# Mutating a minibinder against a glycerol dehydratase reactivation factor

The target was the small subunit of the glycerol dehydratase reactivation factor from Fusobacteriaceae.

Target sequence: MDNRPNITLFCSDNIDREYINEILWGIEEEEIPYLLKIVPSKEVVKENYVSGTLEIGIGVLENGDALLTTRKYDKEYIQKANIFVEKNKLRDLGSNGARLVKGLPLR

Starting sequence of the 94-residue minibinder: MPLVDIILDVPLPDGAEYGQHVRRRADLPENRDALARGGRLRVTRLNPDGSVEAETADGRRLPLSAAQVEAIVERVFSPLQRRWWRALLEEVRR

Modelled complex:
Amino acid sequence: MDNRPNITLFCSDNIDREYINEILWGIEEEEIPYLLKIVPSKEVVKENYVSGTLEIGIGVLENGDALLTTRKYDKEYIQKANIFVEKNKLRDLGSNGARLVKGLPLR
Amino acid sequence: MPLVDIILDVPLPDGAEYGQHVRRRADLPENRDALARGGRLRVTRLNPDGSVEAETADGRRLPLSAAQVEAIVERVFSPLQRRWWRALLEEVRR
Repeated sequence: MDNRPNITLFCSDNIDREYINEILWGIEEEEIPYLLKIVPSKEVVKENYVSGTLEIGIGVLENGDALLTTRKYDKEYIQKANIFVEKNKLRDLGSNGARLVKGLPLR
Repeated sequence: MPLVDIILDVPLPDGAEYGQHVRRRADLPENRDALARGGRLRVTRLNPDGSVEAETADGRRLPLSAAQVEAIVERVFSPLQRRWWRALLEEVRR
């Protein structure tokens, strides 16, 4: 159970994988592996990507909004960036997900 | 020293895809021919015996033996990446 990465990205299945690469590369820069799940858009909800033992998660919604959150956070997200119109923020969003896993200050 | 550039893209039984990117300059004499031909390698399967199925950047299959994989893990992966690699292998072996 504890052999899986602490960060999961749920991505709506209407999203071309190419558009989330900057997020994934941000995670990889922090040397943290990730789990990626491609799911129907209605399943990209906080209850799914930060449930159970999944402490940190990123949801990429049908409209392209990437939402970083943790299971304990009391608002909808810590950080948001749209994959189509805010491409320059995607690397930091991914890196911050990994930094939350490592307990490091966010960027 | 040559750039070792490896992407893990390993499907798990529950439909999740395990991703990691390992990129480091290292000298791997026992893998030199494969690395010189491949550029970036994409690992698409990790076998229980520790061997992998990989693809080169130009789409060719490049299987790596368990011994070749262990050399890469020991010489190229960071300590944290090695810990996660061993966890992944354990998951595949269960």

The site centered on a target strand running from Tyr34 to Lys37, which paired with the binder's second strand. Around it lay the target's Glu31 to Pro33 loop, its Asn3 to Pro5 segment, and its helical residues Arg17, Glu28 and Glu29.

All structures and outcomes here were computed, and none was measured. Each trial was built on and compared with the best design so far, called the reference.

## 1. Gln20 to Ile

Binder Gln20, which rested against target Pro33 from the second strand, was mutated to Ile. The calculation strongly disfavored the mutation, and it was discarded. The variant could not be placed reliably on the target, so no contacts explained the result. Isoleucine branches close to the backbone, a shape that may have fitted poorly here.

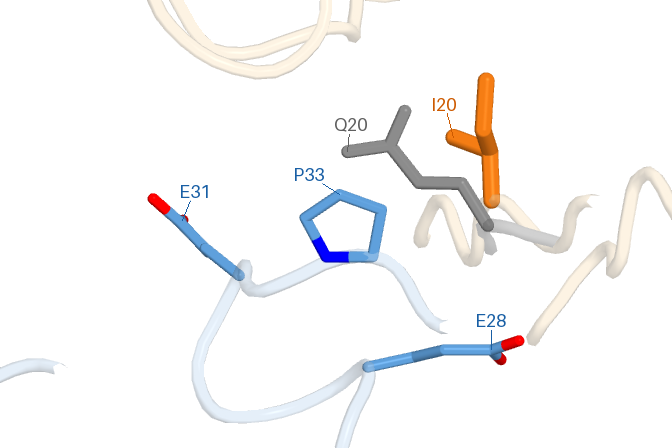
Binder Gln20 to Ile, with the old side chain in gray, the new one in orange, and target Glu28, Glu31 and Pro33 in blue. In every panel, a dashed line is a polar contact in that particular model; the text follows the consensus of the predictions, so the two can differ.

## 2. Asp14 to Glu and Glu17 to Lys

Binder Asp14, a loop residue salt-bridged to target Arg4, became Glu, while binder Glu17, salt-bridged to target Arg17, became Lys. The pair underperformed in silico and was dropped.

Glu14 found no lasting partner. Lys17 kept its position's backbone hydrogen bond to target Leu36 but brought a positive charge near target Arg17. Contacts elsewhere also disappeared, including that of binder Tyr18 with target Leu35. Neither mutation could be blamed individually.

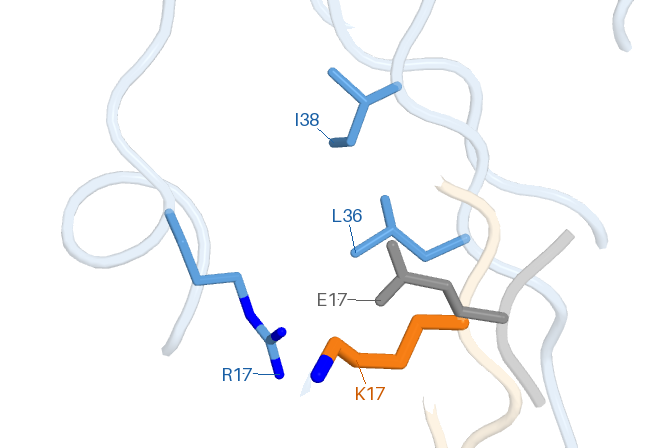
Binder Glu17 to Lys, with target Arg17, Leu36 and Ile38.

## 3. Ala16 to Phe

On the binder's second strand, Ala16 lay against target Lys37 and was replaced with Phe. This was predicted to destabilize the complex severely, so the reference stood. No dependable binding arrangement emerged. A space suited to a methyl group may have been too tight for an aromatic ring.

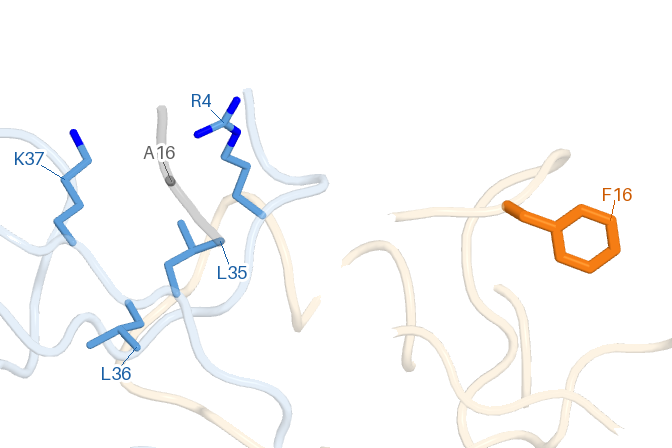
Binder Ala16 to Phe, overlaid on the reference's pose, with target Arg4, Leu35, Leu36 and Lys37.

## 4. Tyr18 to Leu

Binder Tyr18 reached from the pairing strand to target Pro5, Pro33 and Leu35. Its mutation to Leu underperformed by a wide margin in silico and was not kept. The position of the binder became uncertain. Aromatic rings stack well on prolines, and the smaller leucine probably could not cover the same patch.

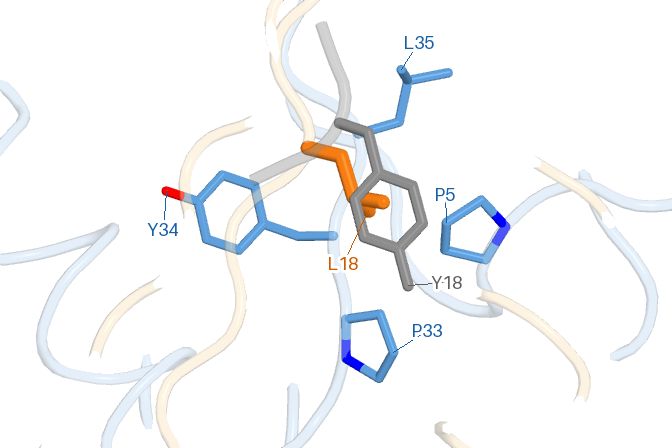
Binder Tyr18 to Leu, with target Pro5, Pro33, Tyr34 and Leu35.

## 5. Glu17 to Arg and His21 to Arg

Arginine replaced two binder strand residues: Glu17, the salt-bridge partner of target Arg17, and His21, which touched and hydrogen-bonded to target Glu28. The calculation favored this variant, and it became the reference.

Binder Arg17 retained the backbone bond to target Leu36, despite the like charge of target Arg17 nearby. Binder Arg21 lay against target Glu28. Binder Gln81 took over from Ser78 in bonding to target Glu31, and binder Trp84 traded target Arg4 and Pro5 for Ile32. A positive charge beside the acidic helix plausibly helped, although this trial did not separate the mutations.

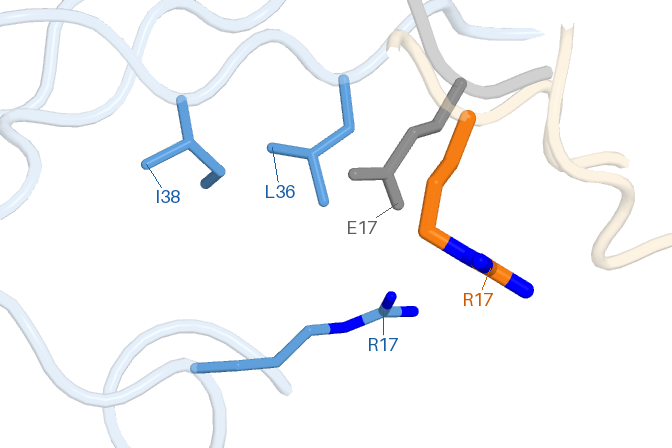
Binder Glu17 to Arg, with target Arg17, Leu36 and Ile38.

## 6. Arg21 to Gln

The binder's new Arg21, in contact with target Glu28, was changed to Gln. A large destabilization was predicted, and arginine stayed. Gln21 still touched target Glu28, but binder Gln81 lost its bond to target Glu31 and binder Trp84 returned to its earlier partners. Contact with the glutamate was apparently not enough, which suggested a role for charge.

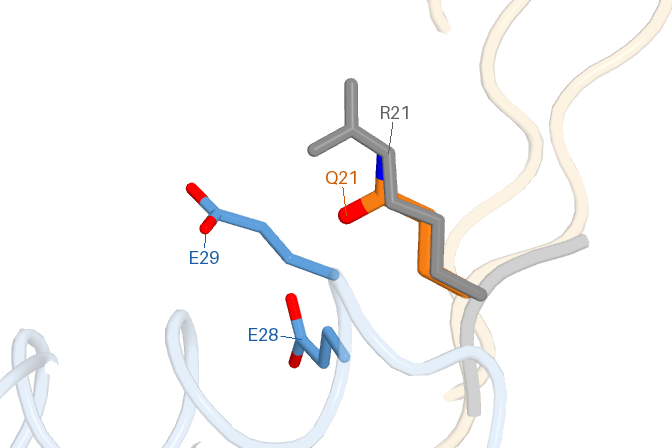
Binder Arg21 to Gln, with target Glu28 and Glu29.

## 7. Asp9 to Gln and Leu12 to Arg

In the reference's first strand, Asp9 formed a salt bridge with target Arg17, and Leu12 grazed target Leu35. They became Gln and Arg, respectively. The combination was heavily disfavored by the calculation and set aside.

The model gave no trustworthy complex. Possible causes included the removal of the acid and the replacement of a hydrophobic residue that may have supported the binder's fold.

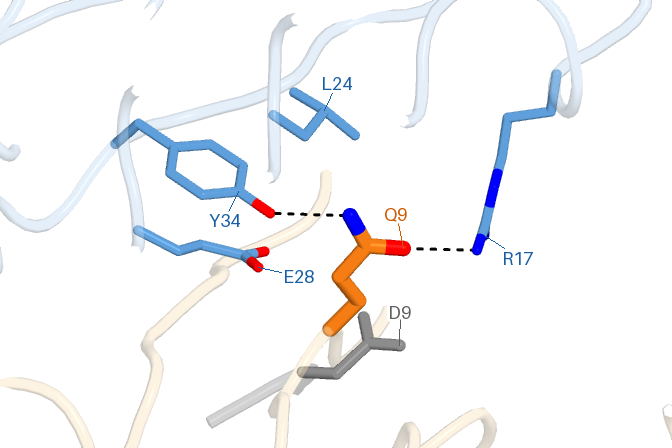
Binder Asp9 to Gln, with target Arg17, Leu24, Glu28 and Tyr34.

## 8. Arg21 to Ala

Binder Arg21, lying against target Glu28, was next mutated to Ala. The variant underperformed in silico, leaving the reference unchanged. Ala21 still contacted target Glu28, while binder Gln81 and Trp84 changed contacts as in trial 6. Both neutral replacements pointed to a preference for positive charge, though the contacts did not explain why alanine cost less than glutamine.

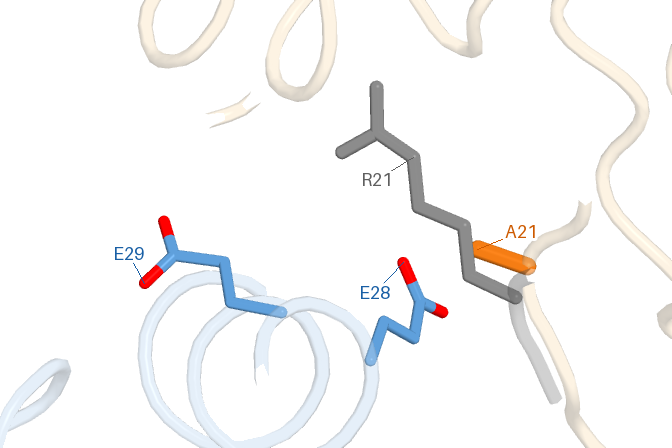
Binder Arg21 to Ala, with target Glu28 and Glu29.

## 9. Arg17 to Gln and Arg24 to Glu

Binder Arg17, close to target Arg17 and backbone-bonded to target Leu36, became Gln. Binder Arg24, farther along the strand with no stable target contact, became Glu. Predicted stability was essentially unchanged, and neither mutation was adopted.

Gln17 preserved the backbone bond without the like-charge pairing, Glu24 stayed unengaged, and binder Ala87 lost touch with target Asn3. Unless the effects cancelled, arginine was not needed at binder position 17.

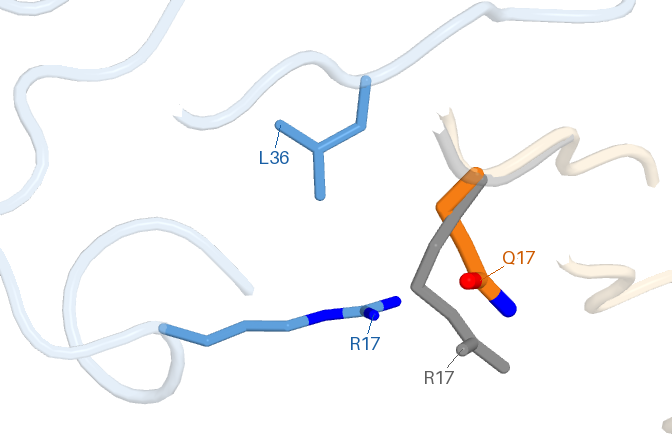
Binder Arg17 to Gln, with target Arg17 and Leu36.

## 10. Gln20 to Leu

Binder Gln20, still resting on target Pro33, was mutated to Leu. The mutation was predicted to stabilize the complex and was carried into the new reference.

Leu20 spread across target Glu31, Ile32 and Pro33, while binder Gln81 released target Glu31 and binder Trp84 left target Ile32. Broader nonpolar packing probably outweighed those losses. Leucine branches farther from the backbone than isoleucine, which might explain the contrast with trial 1, although binder positions 17 and 21 also differed then.

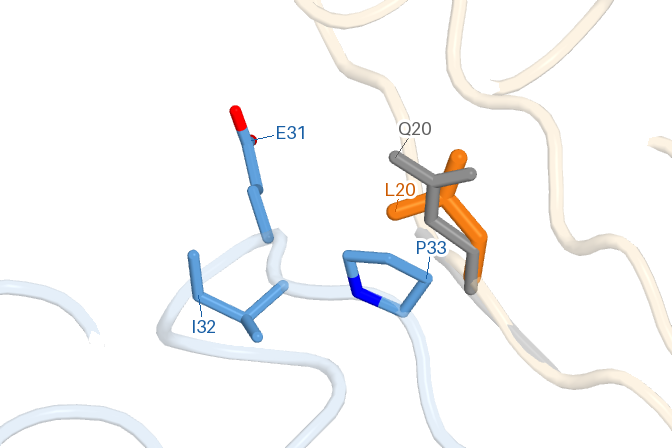
Binder Gln20 to Leu, with target Glu31, Ile32 and Pro33.

## 11. Leu20 to Ala and Arg21 to Glu

Binder Leu20, covering target Glu31 to Pro33, became Ala, and its neighbor Arg21, against target Glu28, became Glu. In silico, this variant fell far below the reference and was rejected.

Ala20 reached only target Pro33, and Glu21 put a negative charge beside target Glu28. Binder Asp14 and Tyr18 also lost target Arg4 and Pro5, respectively. Reduced packing and charge repulsion may both have contributed.

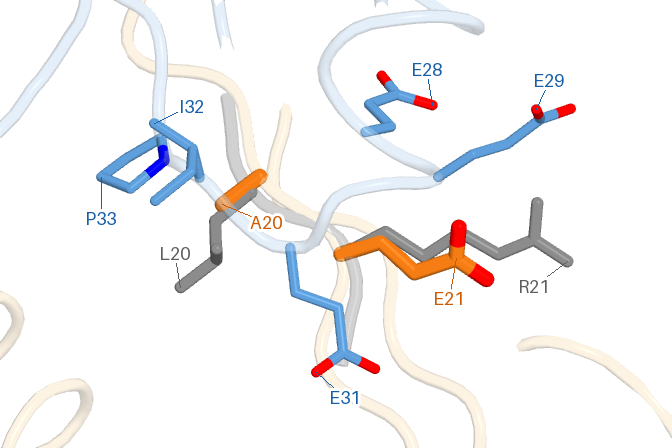
Binder Leu20 to Ala and Arg21 to Glu, with target Glu28, Glu29, Glu31, Ile32 and Pro33.

## 12. Tyr18 to Phe and Leu20 to Gly

Phe replaced binder Tyr18 over target Pro5, Pro33 and Leu35, and Gly replaced binder Leu20 over target Glu31 to Pro33. The calculation disfavored the pair, so the reference held.

Phe18 kept the tyrosine's packing partners, whereas Gly20 only brushed the target. The missing leucine side chain was therefore the likelier cause, perhaps along with glycine's flexibility, but a role for the tyrosine hydroxyl was not excluded.

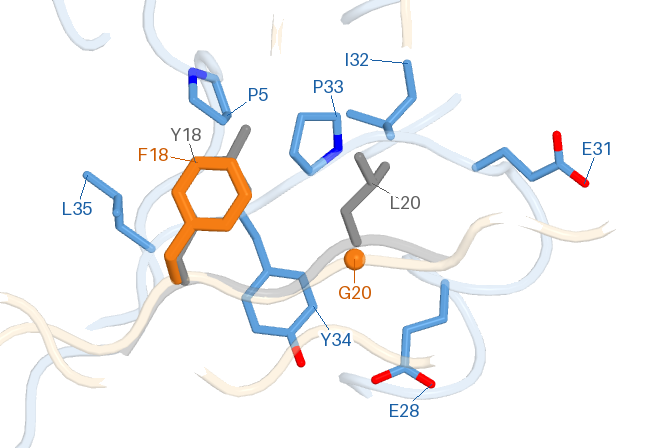
Binder Tyr18 to Phe and Leu20 to Gly, with target Pro5, Glu28 and Glu31 through Leu35.

## 13. Gly19 to Arg

Binder Gly19, whose backbone hydrogen-bonded to that of target Tyr34, was changed to Arg. The calculation showed no clear preference, and glycine was retained.

Arg19 kept the backbone bond, formed a salt bridge with target Glu28, added a hydrogen bond to target Tyr34, and leaned on target Tyr34 and Leu36. Meanwhile, binder Asp9 lost its salt bridge to target Arg17. That loss, or the cost of immobilizing a long side chain, may have offset the gains.

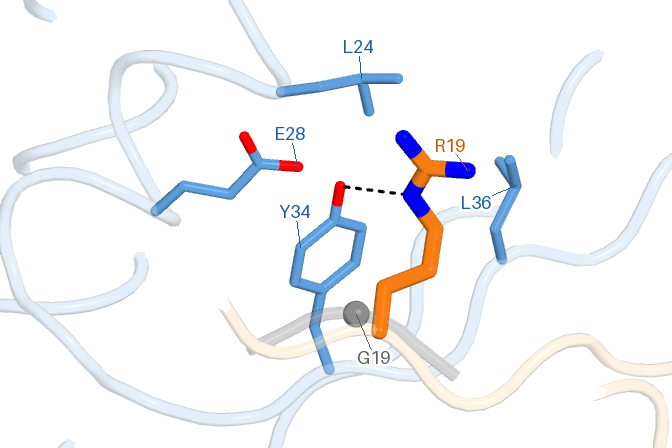
Binder Gly19 to Arg, with target Leu24, Glu28, Tyr34 and Leu36.

## 14. Leu12 to Gln and Val22 to Ala

Binder Leu12, lightly touching target Arg4 and Leu35, became Gln. Binder Val22, a second-strand residue without a persistent target contact, became Ala. Together they were predicted to destabilize the complex greatly, and both were discarded.

No reliable docking was found. Since neither original residue made much contact with the target, the mutations may have disturbed the binder's own packing. As in trial 7, the effect of losing Leu12 was not isolated.

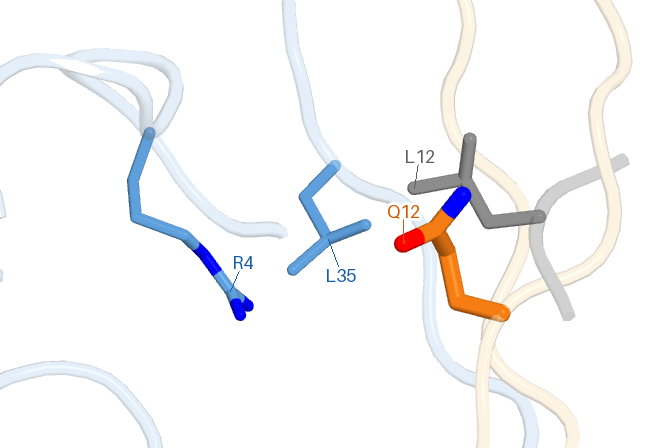
Binder Leu12 to Gln, with target Arg4 and Leu35.

## 15. Arg23 to Lys

From the second strand, binder Arg23 hydrogen-bonded to the backbone of target Glu29 and formed a salt bridge with target Glu31. Its mutation to Lys performed on a par with the reference in silico and was not adopted. Lys23 only skimmed target Glu31, but binder Gln81 regained a hydrogen bond to that residue, possibly compensating.

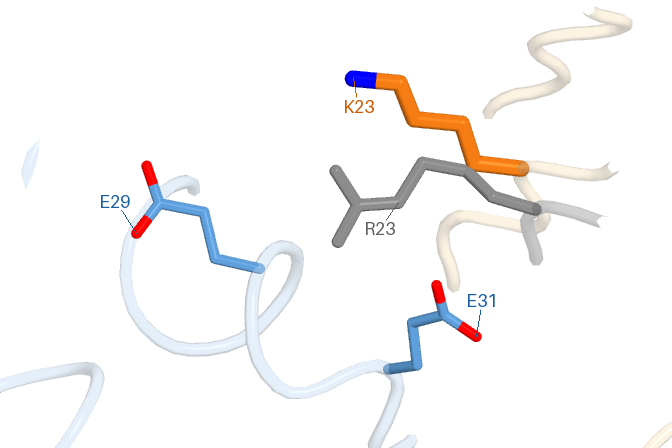
Binder Arg23 to Lys, with target Glu29 and Glu31.

## 16. Glu91 to Gln

Glu91, in the binder's third helix and salt-bridged to target Arg4, was replaced with Gln. The mutation was neither favored nor disfavored by the calculation, and the reference remained. Gln91 had no consistent target partner, and binder Asp14 also lost its bridge to target Arg4. These ion pairs seemed to add little, perhaps because water competes well for such charges.

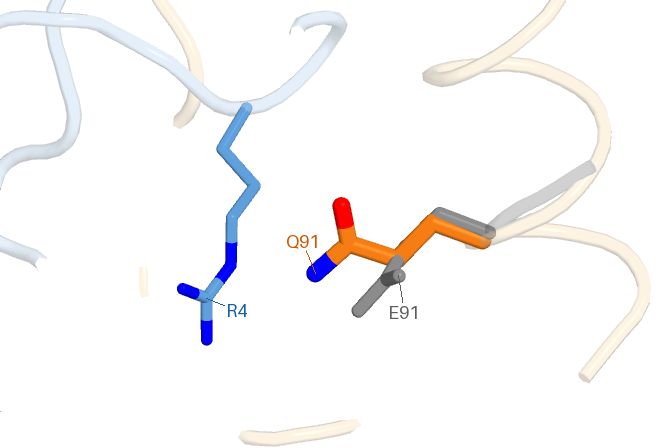
Binder Glu91 to Gln, with target Arg4.

## The final design and what the target wanted

The best design carried Glu17 to Arg and His21 to Arg from trial 5, and Gln20 to Leu from trial 10. It far outperformed the starting binder in silico, and its interface was predicted with confidence.

Final sequence: MPLVDIILDVPLPDGARYGLRVRRRADLPENRDALARGGRLRVTRLNPDGSVEAETADGRRLPLSAAQVEAIVERVFSPLQRRWWRALLEEVRR

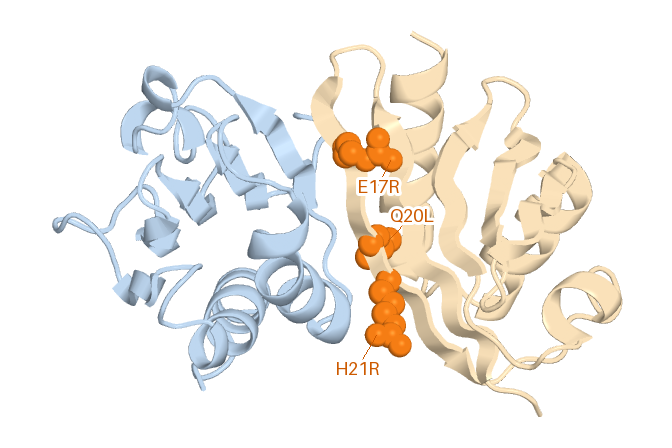
The final complex, with the target in pale blue, the binder in pale orange, and side chains that differ from the start as orange spheres.

The predictions favored a binder strand paired through the backbone at positions 17 and 19 with target Leu36 and Tyr34. Side chains at binder positions 18, 20 and 21 appeared to carry the interface: an aromatic ring at 18 over target Pro5, Pro33 and Leu35, leucine at 20 against the target's Glu31 to Pro33 loop, and positively charged arginine at 21 beside target Glu28. Binder positions 17, 19, 23 and 91 were more tolerant, and gaining or losing a salt bridge was a poor guide to predicted stability.

In the binder, the calculation argued against a bulky ring at 16, leucine at 18, isoleucine at 20 and neutral replacements at 21. On the less direct evidence of paired mutations, it also disfavored very small residues at 20, an acid at 21 and polar replacements for Leu12.